Biochemist: The target is an NAD(P)-binding protein from Mycena citricolor: MTTTIQSFVVTGANQGLGFHTVHQIAQKPQTLVFLGARRISAAQEAIASLASDIHPTSAVLPVYMDLTKEETVKDAAVFVAAALKERGLSGLDALVNNAGIPTGTDLAIFATNVVGTLAVKNAFRPLLKQGGRIVNVSSLLGSQTLNQARPRVVPVAIYTTYAASKAALNNLVLQWAFEEEEAKSGIRVMALCPGHTTTAANAFSEHGAPPEETCKIIVDSAMGTPENGAFVDVKGATIPW

The starting design is a 69-residue minibinder: SKFSSGSKNTAAQLLEIFQEFLNEVEEKFPDADDDDMTNAFELGLEYMVETAEKGEPVTVESIMKYVSS

Predicted starting complex, target first:
């Protein structure tokens, strides 16, 4: 019986939503998950922490990726291509763009959330199989519709640059979805907002859901057939652009 | 619209409070990664909006309590 390994790249995956996304995918049989992190030691530590709790037919490999350094992203794509070839795999089933930062200088926020994410997509797109997925972790703050409706009871300066960066990502997602439609590749490109998550490392707020729950929309999108060009919340409901 | 008359914070105070909140998250949680900081950021913002709508005061302590409870 021929069995097919499904393969995944997840950026920003050494902790938080990305880590739990990798974990849940690797708990399923016949998966190969590339755990991306901006420090290789962080990726190695994350993999060690989940090693006894993944499916015996699945594997997780560390990948160094600093979204602010395009060279590391290109090198990561070369590594992943080689690892796929070594295992007789024809390509990636999904790319999960999870890495992002909420604060910093305007340049740093855009360098990671927009330019770096574009660099990842460009480097890995040639590795995606027909019918693959590109899943992009965005935010409600990227919705111009919701931002217009938001009560102005706090200064918008708190979130101006972050919100702008996620709106830019949302537009990239639409453009990429149209490119794949024109190419007739079957590749589905979508954005999502994972909502609030209580992380294991920091036990943030009872008002967030556990990462095991909030990462499900990411896992389901990466492993399933999301609507091309969609922007959805944790329950799969449409968020207005 | 405008800040409600029941609010105890000015716009400048809210900006300063939010920045101090983020600094405190980084200090108290030195292992926090970008996902942790994004979660803290969005939860903290949600709290500030809800609290300001009720006309209640916002402090670094109240945001931290909400976010890290």
């Amino acid at each position: 019986m021929t069995t097919t390994i499904q393969s995944f790249v997840v950026t920003g995956a050494n902790q938080g939503l990305g880590f739990h996304t990798v974990h849940q995918i690797a708990q399923k049989p016949q998966t190969l998950v590339f755990l991306g992190a901006r420090r290789i030691s962080a990726a190695q530590e994350a993999i060690a922490s989940l090693a006894s709790d993944i499916h015996p037919t699945s594997a997780v490999l560390p990948v160094y990726m600093d979204l602010t350094k395009e060279e590391t992203v290109k090198d990561a794509a070369v590594f992943v291509a080689a690892a796929l070839k070594e295992r007789g795999l024809s390509g990636l089933d999904a790319l999960v763009n999870n890495a992002g930062i909420p604060t910093g200088t305007d340049l740093a926020i855009f360098a990671t959330n927009v330019v770096g994410t574009l660099a990842v997509k460009n480097a890995f797109r040639p590795l995606l199989k027909q019918g693959g997925r590109i899943v992009n972790v965005s935010s409600l703050l990227g919705s111009q519709t919701l931002n217009q409706a938001r009560p102005r009871v706090v200064p918008v300066a708190i979130y101006t640059t972050y919100a702008a960066s996620k709106a830019a990502l949302n537009n990239l997602v639409l453009q990429w979805a149209f490119e794949e439609e024109e190419a007739k590749s079957g590749i589905r490109v979508m954005a999502l907002c994972p909502g609030h998550t209580t992380t294991a490392a920091n036990a943030f707020s009872e008002h967030g859901a556990p990462p095991e729950e909030t990462c499900k929309i990411i896992v389901d999108s990466a492993m399933g057939t999301p609507e091309n060009g969609a922007f959805v919340d944790v329950k799969g409901a449409t968020i207005p652009w | 619209s405008k800040f409600s008359s029941g609010s105890k914070n000015t716009a400048a105070q809210l900006l300063e409070i939010f920045q101090e909140f983020l600094n405190e998250v980084e200090e108290k949680f030195p292992d926090a990664d970008d996902d942790d900081m994004t979660n803290a950021f969005e939860l903290g913002l949600e709290y500030m909006v809800e609290t300001a709508e009720k006309g209640e005061p916002v402090t670094v302590e109240s945001i931290m309590k909400y976010v890290s409870s």

Structural biologist: All structures and binding outcomes here are computed predictions, not measurements.

Biochemist: Would you expect A40→G with E42→I to destabilise the complex?

Structural biologist: Yes, it is predicted to be greatly destabilised. In binder helix 2, A40 has no stable target contact, while E42 hydrogen-bonds to target S139 and Y162. Isoleucine cannot make those bonds and glycine may loosen the helix, but the variant cannot be placed reliably, and either mutation could be responsible. The starting sequence remains the working design.

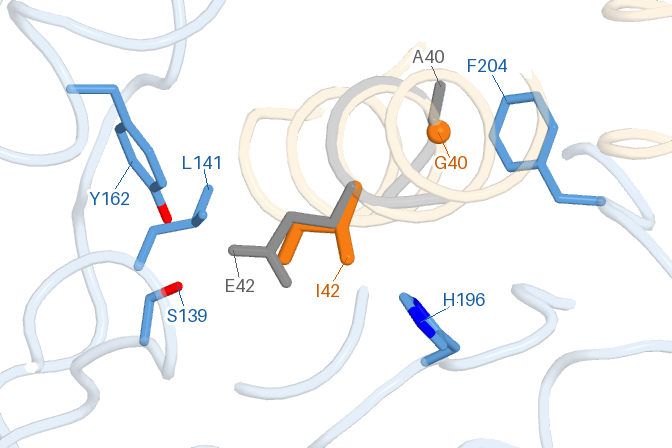
A40→G and E42→I laid onto the earlier pose near target S139, Y162 and F204, with old side chains gray, new ones orange and target residues blue. Dashes in these pictures mark polar contacts in a single prediction; the text follows the consensus of the predictions, so the two can differ.

Biochemist: What does V49→Q do to the strength of the complex?

Structural biologist: It is predicted to strengthen it. The helix 2 valine rests against target V153 and V154. Glutamine keeps V154, reaches R150 and hydrogen-bonds to the P151 backbone, so its length and polar tip seem to suit this target loop. Q49 joins the working design.

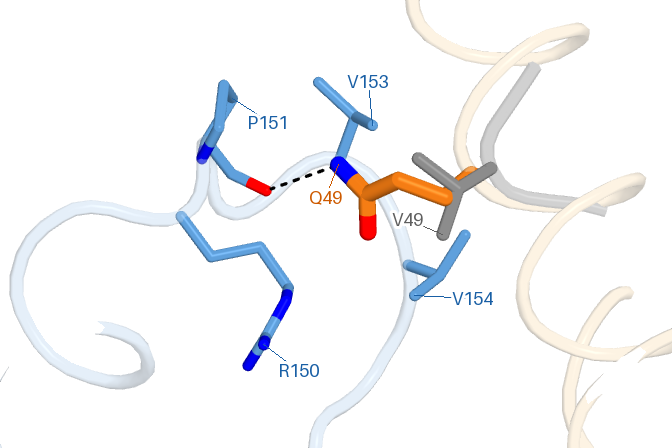
V49→Q beside target R150, P151, V153 and V154.

Biochemist: What happens to affinity when L43→M is introduced?

Structural biologist: Predicted affinity holds steady. Leucine in helix 2 lies against target H196, whereas methionine finds no lasting partner. Binder F3 picks up target V154 and P155, perhaps compensating. The working design keeps leucine.

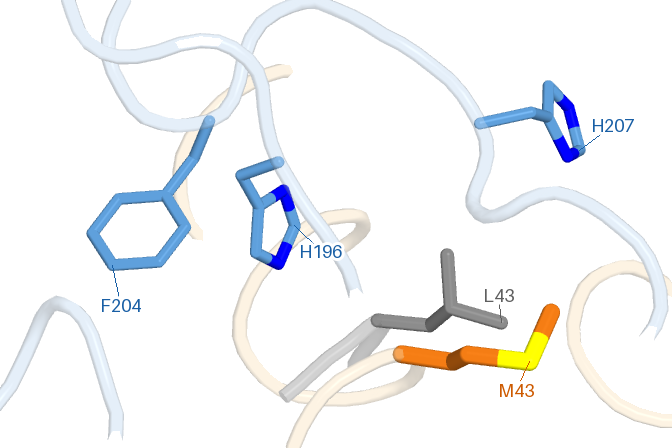
L43→M near target H196, F204 and H207.

Biochemist: Does E46→Q with E53→R help or hurt?

Structural biologist: It hurts predicted binding. On helix 2, position 46 still hydrogen-bonds to target H196, while position 53 shifts from target P151 to V153. Binder Q49 loses its hold on target R150 and P151. Added positive charge near R150 may be unfavourable, but the mutations are not separated, and neither is kept.

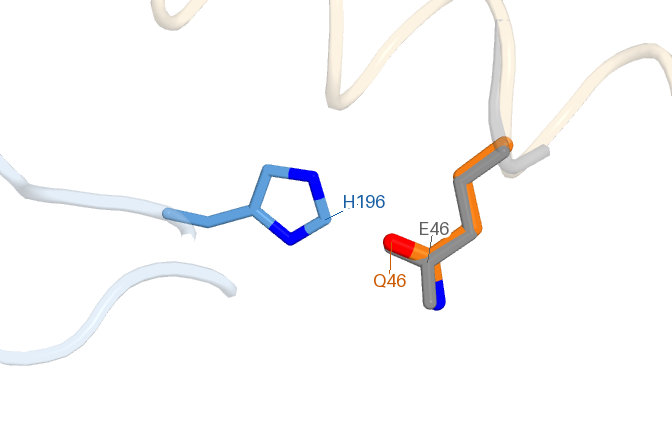
E46→Q beside target H196.

Biochemist: Tell me whether A40→W binds better or worse than the working design.

Structural biologist: Neither; modelled binding looks about equal. A40 now touches target F204, but tryptophan makes no consistent contact despite its size. Binder F3 gains target V153, V154 and P155 without a net benefit, and alanine stays.

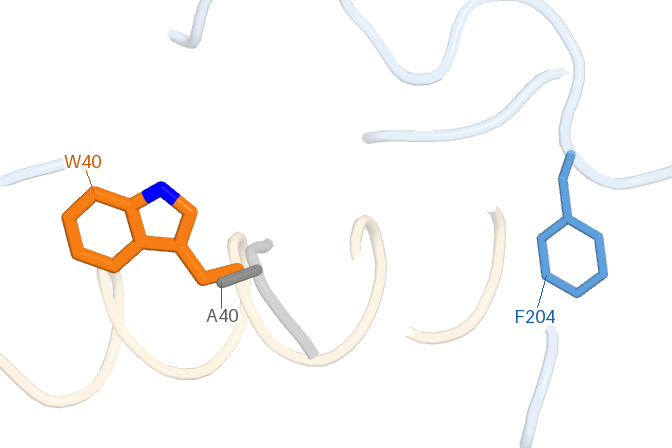
A40→W near target F204.

Biochemist: Would you expect E42→M with L45→H to destabilise the complex?

Structural biologist: Yes, severely, in the prediction, leaving no dependable binding arrangement. Methionine cannot reproduce E42's hydrogen bonds to target S139 and Y162. One helical turn along, histidine puts a polar ring where leucine nestles against target L141 and Y159. Either could be costly, and both are dropped.

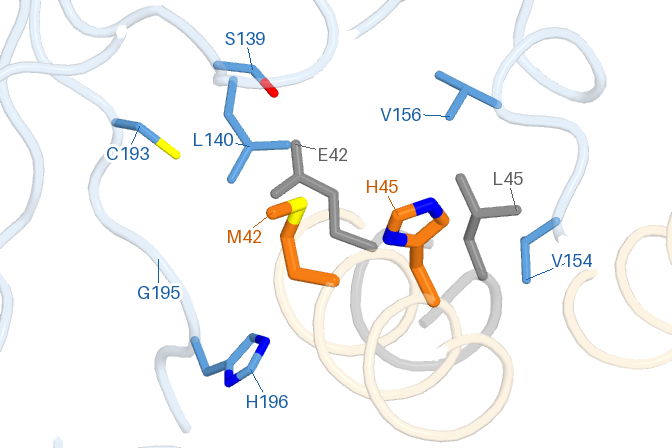
E42→M and L45→H with target residues including S139, L140, V154 and H196.

Biochemist: What does M48→G do to the strength of the complex?

Structural biologist: It is predicted to weaken it sharply, and the binder's placement becomes uncertain. M48 leans on target V154 from helix 2. Glycine removes that nonpolar side chain and probably makes the helix less stable too, so methionine stays.

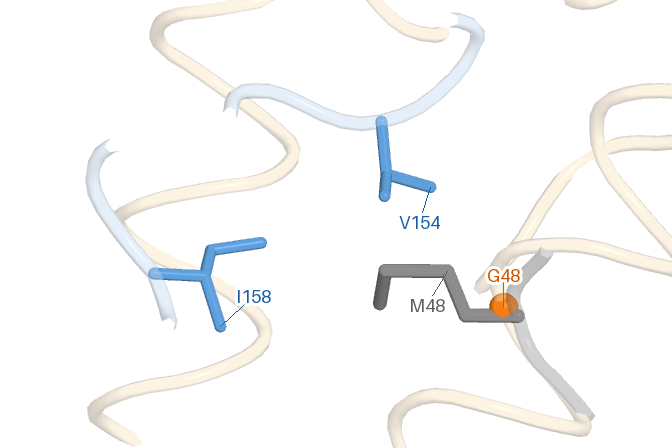
M48→G near target V154 and I158.

Biochemist: What happens to affinity with L45→G and V67→A?

Structural biologist: Computed affinity falls steeply, with no trustworthy arrangement of the complex. L45 sits against target L141 and Y159, while V67 in helix 3 only grazes target F204. I suspect losing the leucine matters more, though this pair cannot establish that. Neither is carried forward.

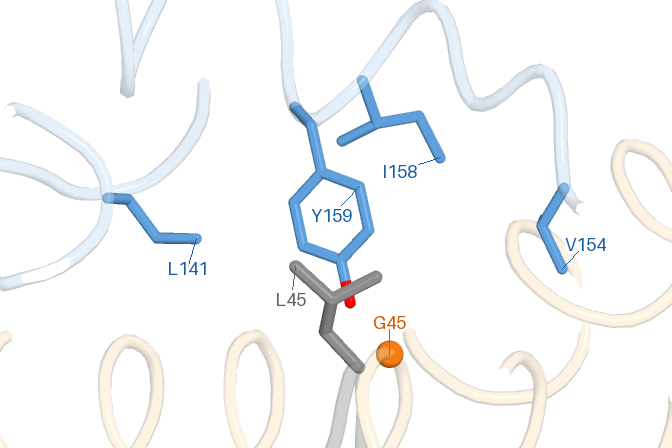
L45→G among target L141, V154, I158 and Y159.

Biochemist: Does F41→I help or hurt?

Structural biologist: It is expected to hurt. From helix 2, the phenylalanine spans target P102, T103, I158, Y159 and Y162; isoleucine retains only P102. Binder L15 and M37 also lose contacts, although D34, D36 and L45 gain some. The site seems to need a broad ring, and F41 stays.

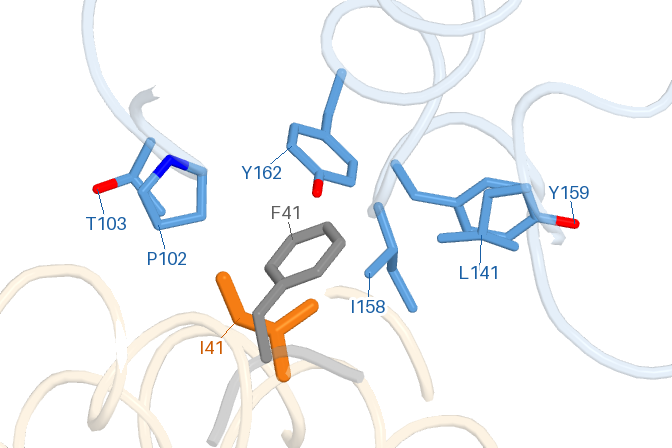
F41→I among target P102, T103, I158, Y159 and Y162.

Biochemist: Tell me whether D35→S with N39→S leaves binding better or worse.

Structural biologist: Better, by prediction. Early in helix 2, D35 hydrogen-bonds to the target backbone at L17 and G18, and N39 at T197. The serines give up those bonds, but binder D31 and D33 gain hydrogen bonds to target Q15 and N14 respectively, and binder E46 settles against target H196. Smaller side chains may let their neighbours fit better. Both enter the working design, with the credit unresolved.

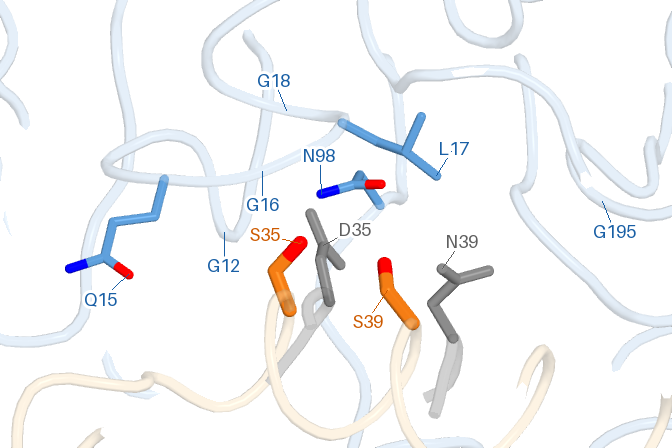
D35→S and N39→S near target Q15, G16, L17, G18 and G195.

Biochemist: Would you expect E50→K to destabilise the complex?

Structural biologist: No, predicted stability stays about the same. This helix 2 glutamate just brushes target E206. Lysine might seem a natural partner for that acid, but forms no persistent contact. New contacts from binder F3, S4 and A11 bring no clear advantage, so E50 remains.

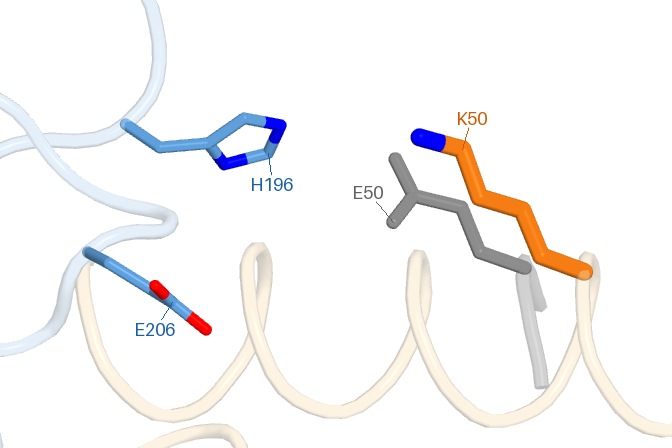
E50→K near target H196 and E206.

Biochemist: What does S68→F do to the strength of the complex?

Structural biologist: It strengthens the modelled complex. Serine in helix 3 has no regular partner, whereas phenylalanine lies against target A201 and N202, and binder F29 also meets A201. Binder D36 and S39 gain hydrogen bonds to target T199 and T197, though others go, including binder E42's to target S139. Covering more of this target loop plausibly outweighs the losses. F68 is kept.

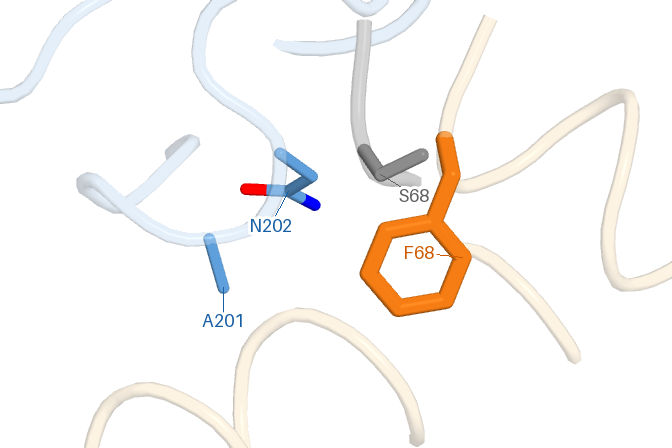
S68→F beside target A201 and N202.

Biochemist: What happens to affinity when L43→M goes into this working design?

Structural biologist: Predicted affinity rises. Leucine here touches target H196 and H207; methionine keeps both and extends to G208, while binder E42 regains its bond to target S139. The same mutation is neutral before S35, S39 and F68 arrive, so those changes may position the target loop within reach of the flexible side chain. M43 is adopted.

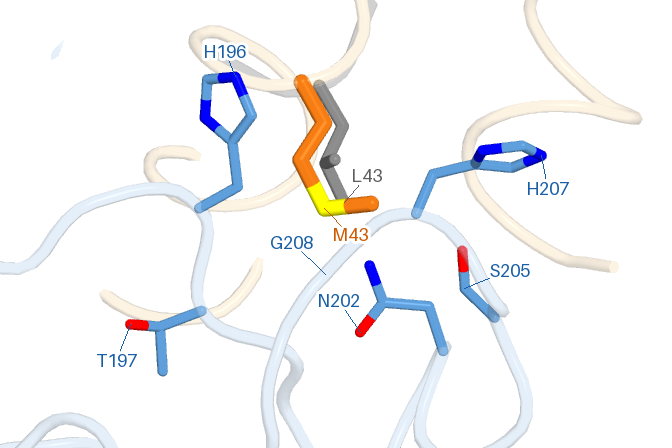
L43→M with target residues including H196, H207 and G208.

Biochemist: In this background, does F41→I help or hurt?

Structural biologist: It hurts predicted binding badly. Without the ring that meets target P102, T103, Y159 and Y162, the binder has no convincing placement. Isoleucine loses in both backgrounds, suggesting that hydrophobicity cannot substitute for size and shape here. F41 stays.

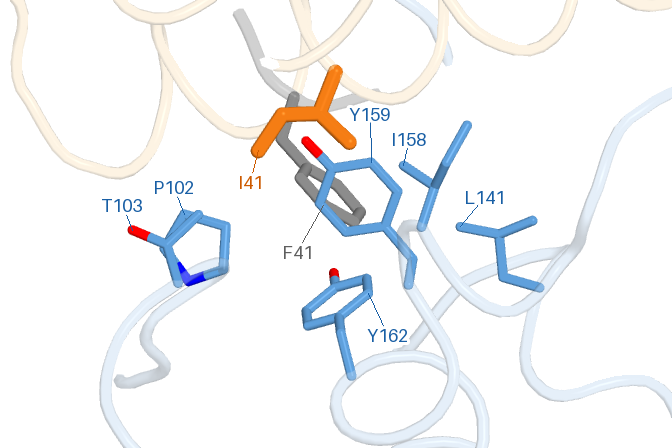
F41→I near target P102, T103, Y159 and Y162.

Biochemist: Tell me whether F18→Y leaves binding better or worse.

Structural biologist: Far worse, as computed. Either ring reaches target I158 from helix 1. Elsewhere, binder D33 loses its hydrogen bond to target Q15, and binder M43 loses target G208. Those changes hardly explain so large a drop; perhaps the added hydroxyl fits poorly in nonpolar surroundings. F18 is retained.

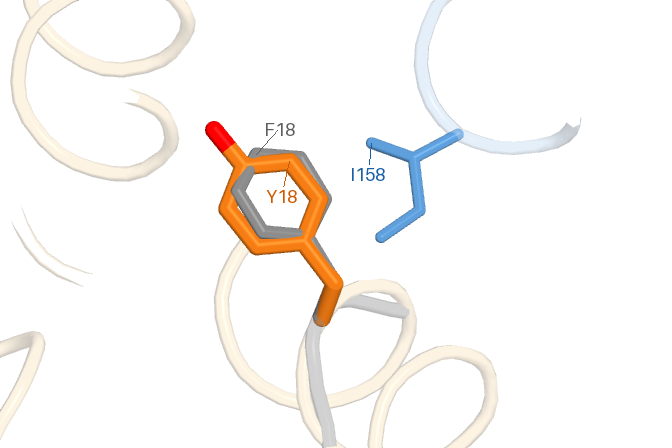
F18→Y beside target I158.

Biochemist: Would you expect Y66→L to destabilise the complex?

Structural biologist: Yes, that is the prediction. In helix 3, Y66 rests against target H207 and hydrogen-bonds through its backbone to target S205. Leucine merely skims S205, and binder M43, V67 and F68 also lose contacts along that loop. The ring probably helps seat this whole region, and it stays.

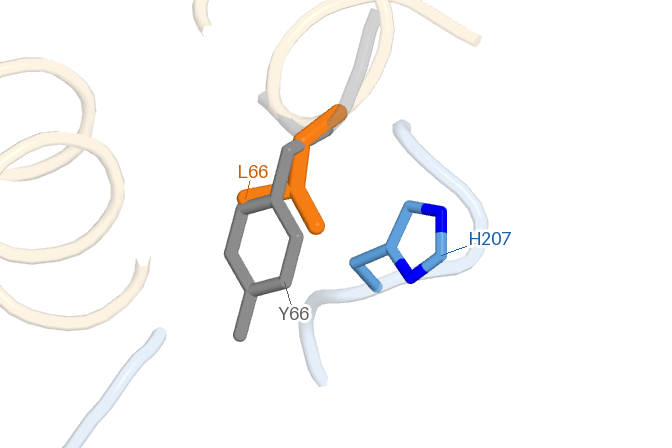
Y66→L beside target H207.

Biochemist: What does Q49→N do to the strength of the complex?

Structural biologist: It is predicted to weaken it. Asparagine touches target V154 but gives up R150 and the hydrogen bond to the P151 backbone. It carries the same amide on a chain one carbon shorter, so reach appears to matter. Glutamine remains.

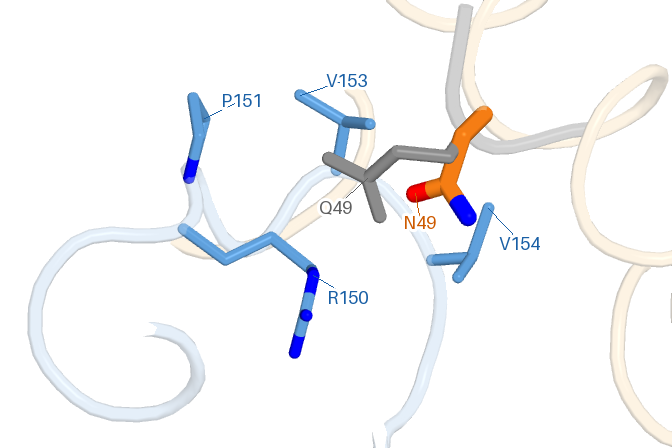
Q49→N beside target R150, P151, V153 and V154.

Biochemist: What happens to affinity when E53→D is introduced?

Structural biologist: Expected affinity falls. Glutamate lies against target P151, while aspartate only glances off V153, and binder E42 loses its packing against target Y162. With charge unchanged, the shorter side chain is the likely cause. E53 stays.

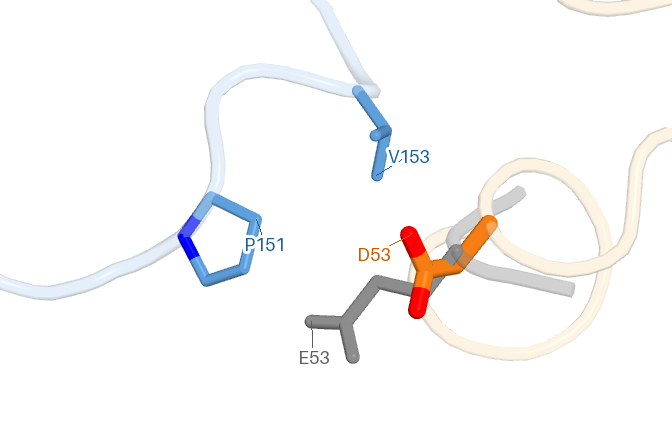
E53→D near target P151 and V153.

Biochemist: Which design comes out best overall?

Structural biologist: The one carrying D35→S, N39→S, L43→M, V49→Q and S68→F. It is predicted to bind far better than the start, and its interface is modelled with confidence. Its sequence is: SKFSSGSKNTAAQLLEIFQEFLNEVEEKFPDADDSDMTSAFEMGLEYMQETAEKGEPVTVESIMKYVFS

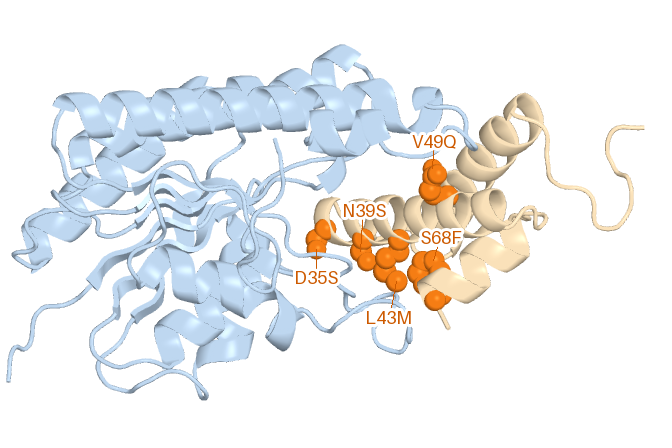
The whole final complex, with the target pale blue, the binder pale orange and side chains that differ from the start as orange spheres.

Biochemist: So what does this target want from a binder?

Structural biologist: The predictions favour an interface centred on binder helix 2, with an aromatic ring at 41 against target P102, Y159 and Y162, and a substantial nonpolar side chain at 48 against target V154. They also appear to favour leucine at 45 by target L141 and Y159, and glutamate at 42 bonding to target S139 and Y162, although those positions change only in paired mutations.

Around that core, they favour reach: binder Q49 and E53 for the target loop around P151, and binder M43 for target H196, H207 and G208 once its surroundings suit it. Serines at binder 35 and 39 are favoured as a pair, as are aromatic rings at 66 and 68 along the target loop from A201 to H207.

They argue against shortening binder 49 or 53, swapping the rings at 41 or 66 for branched side chains, adding a hydroxyl to F18, or putting glycine in helix 2. Extra bulk at 40 and charge reversal at 50 offer no predicted gain.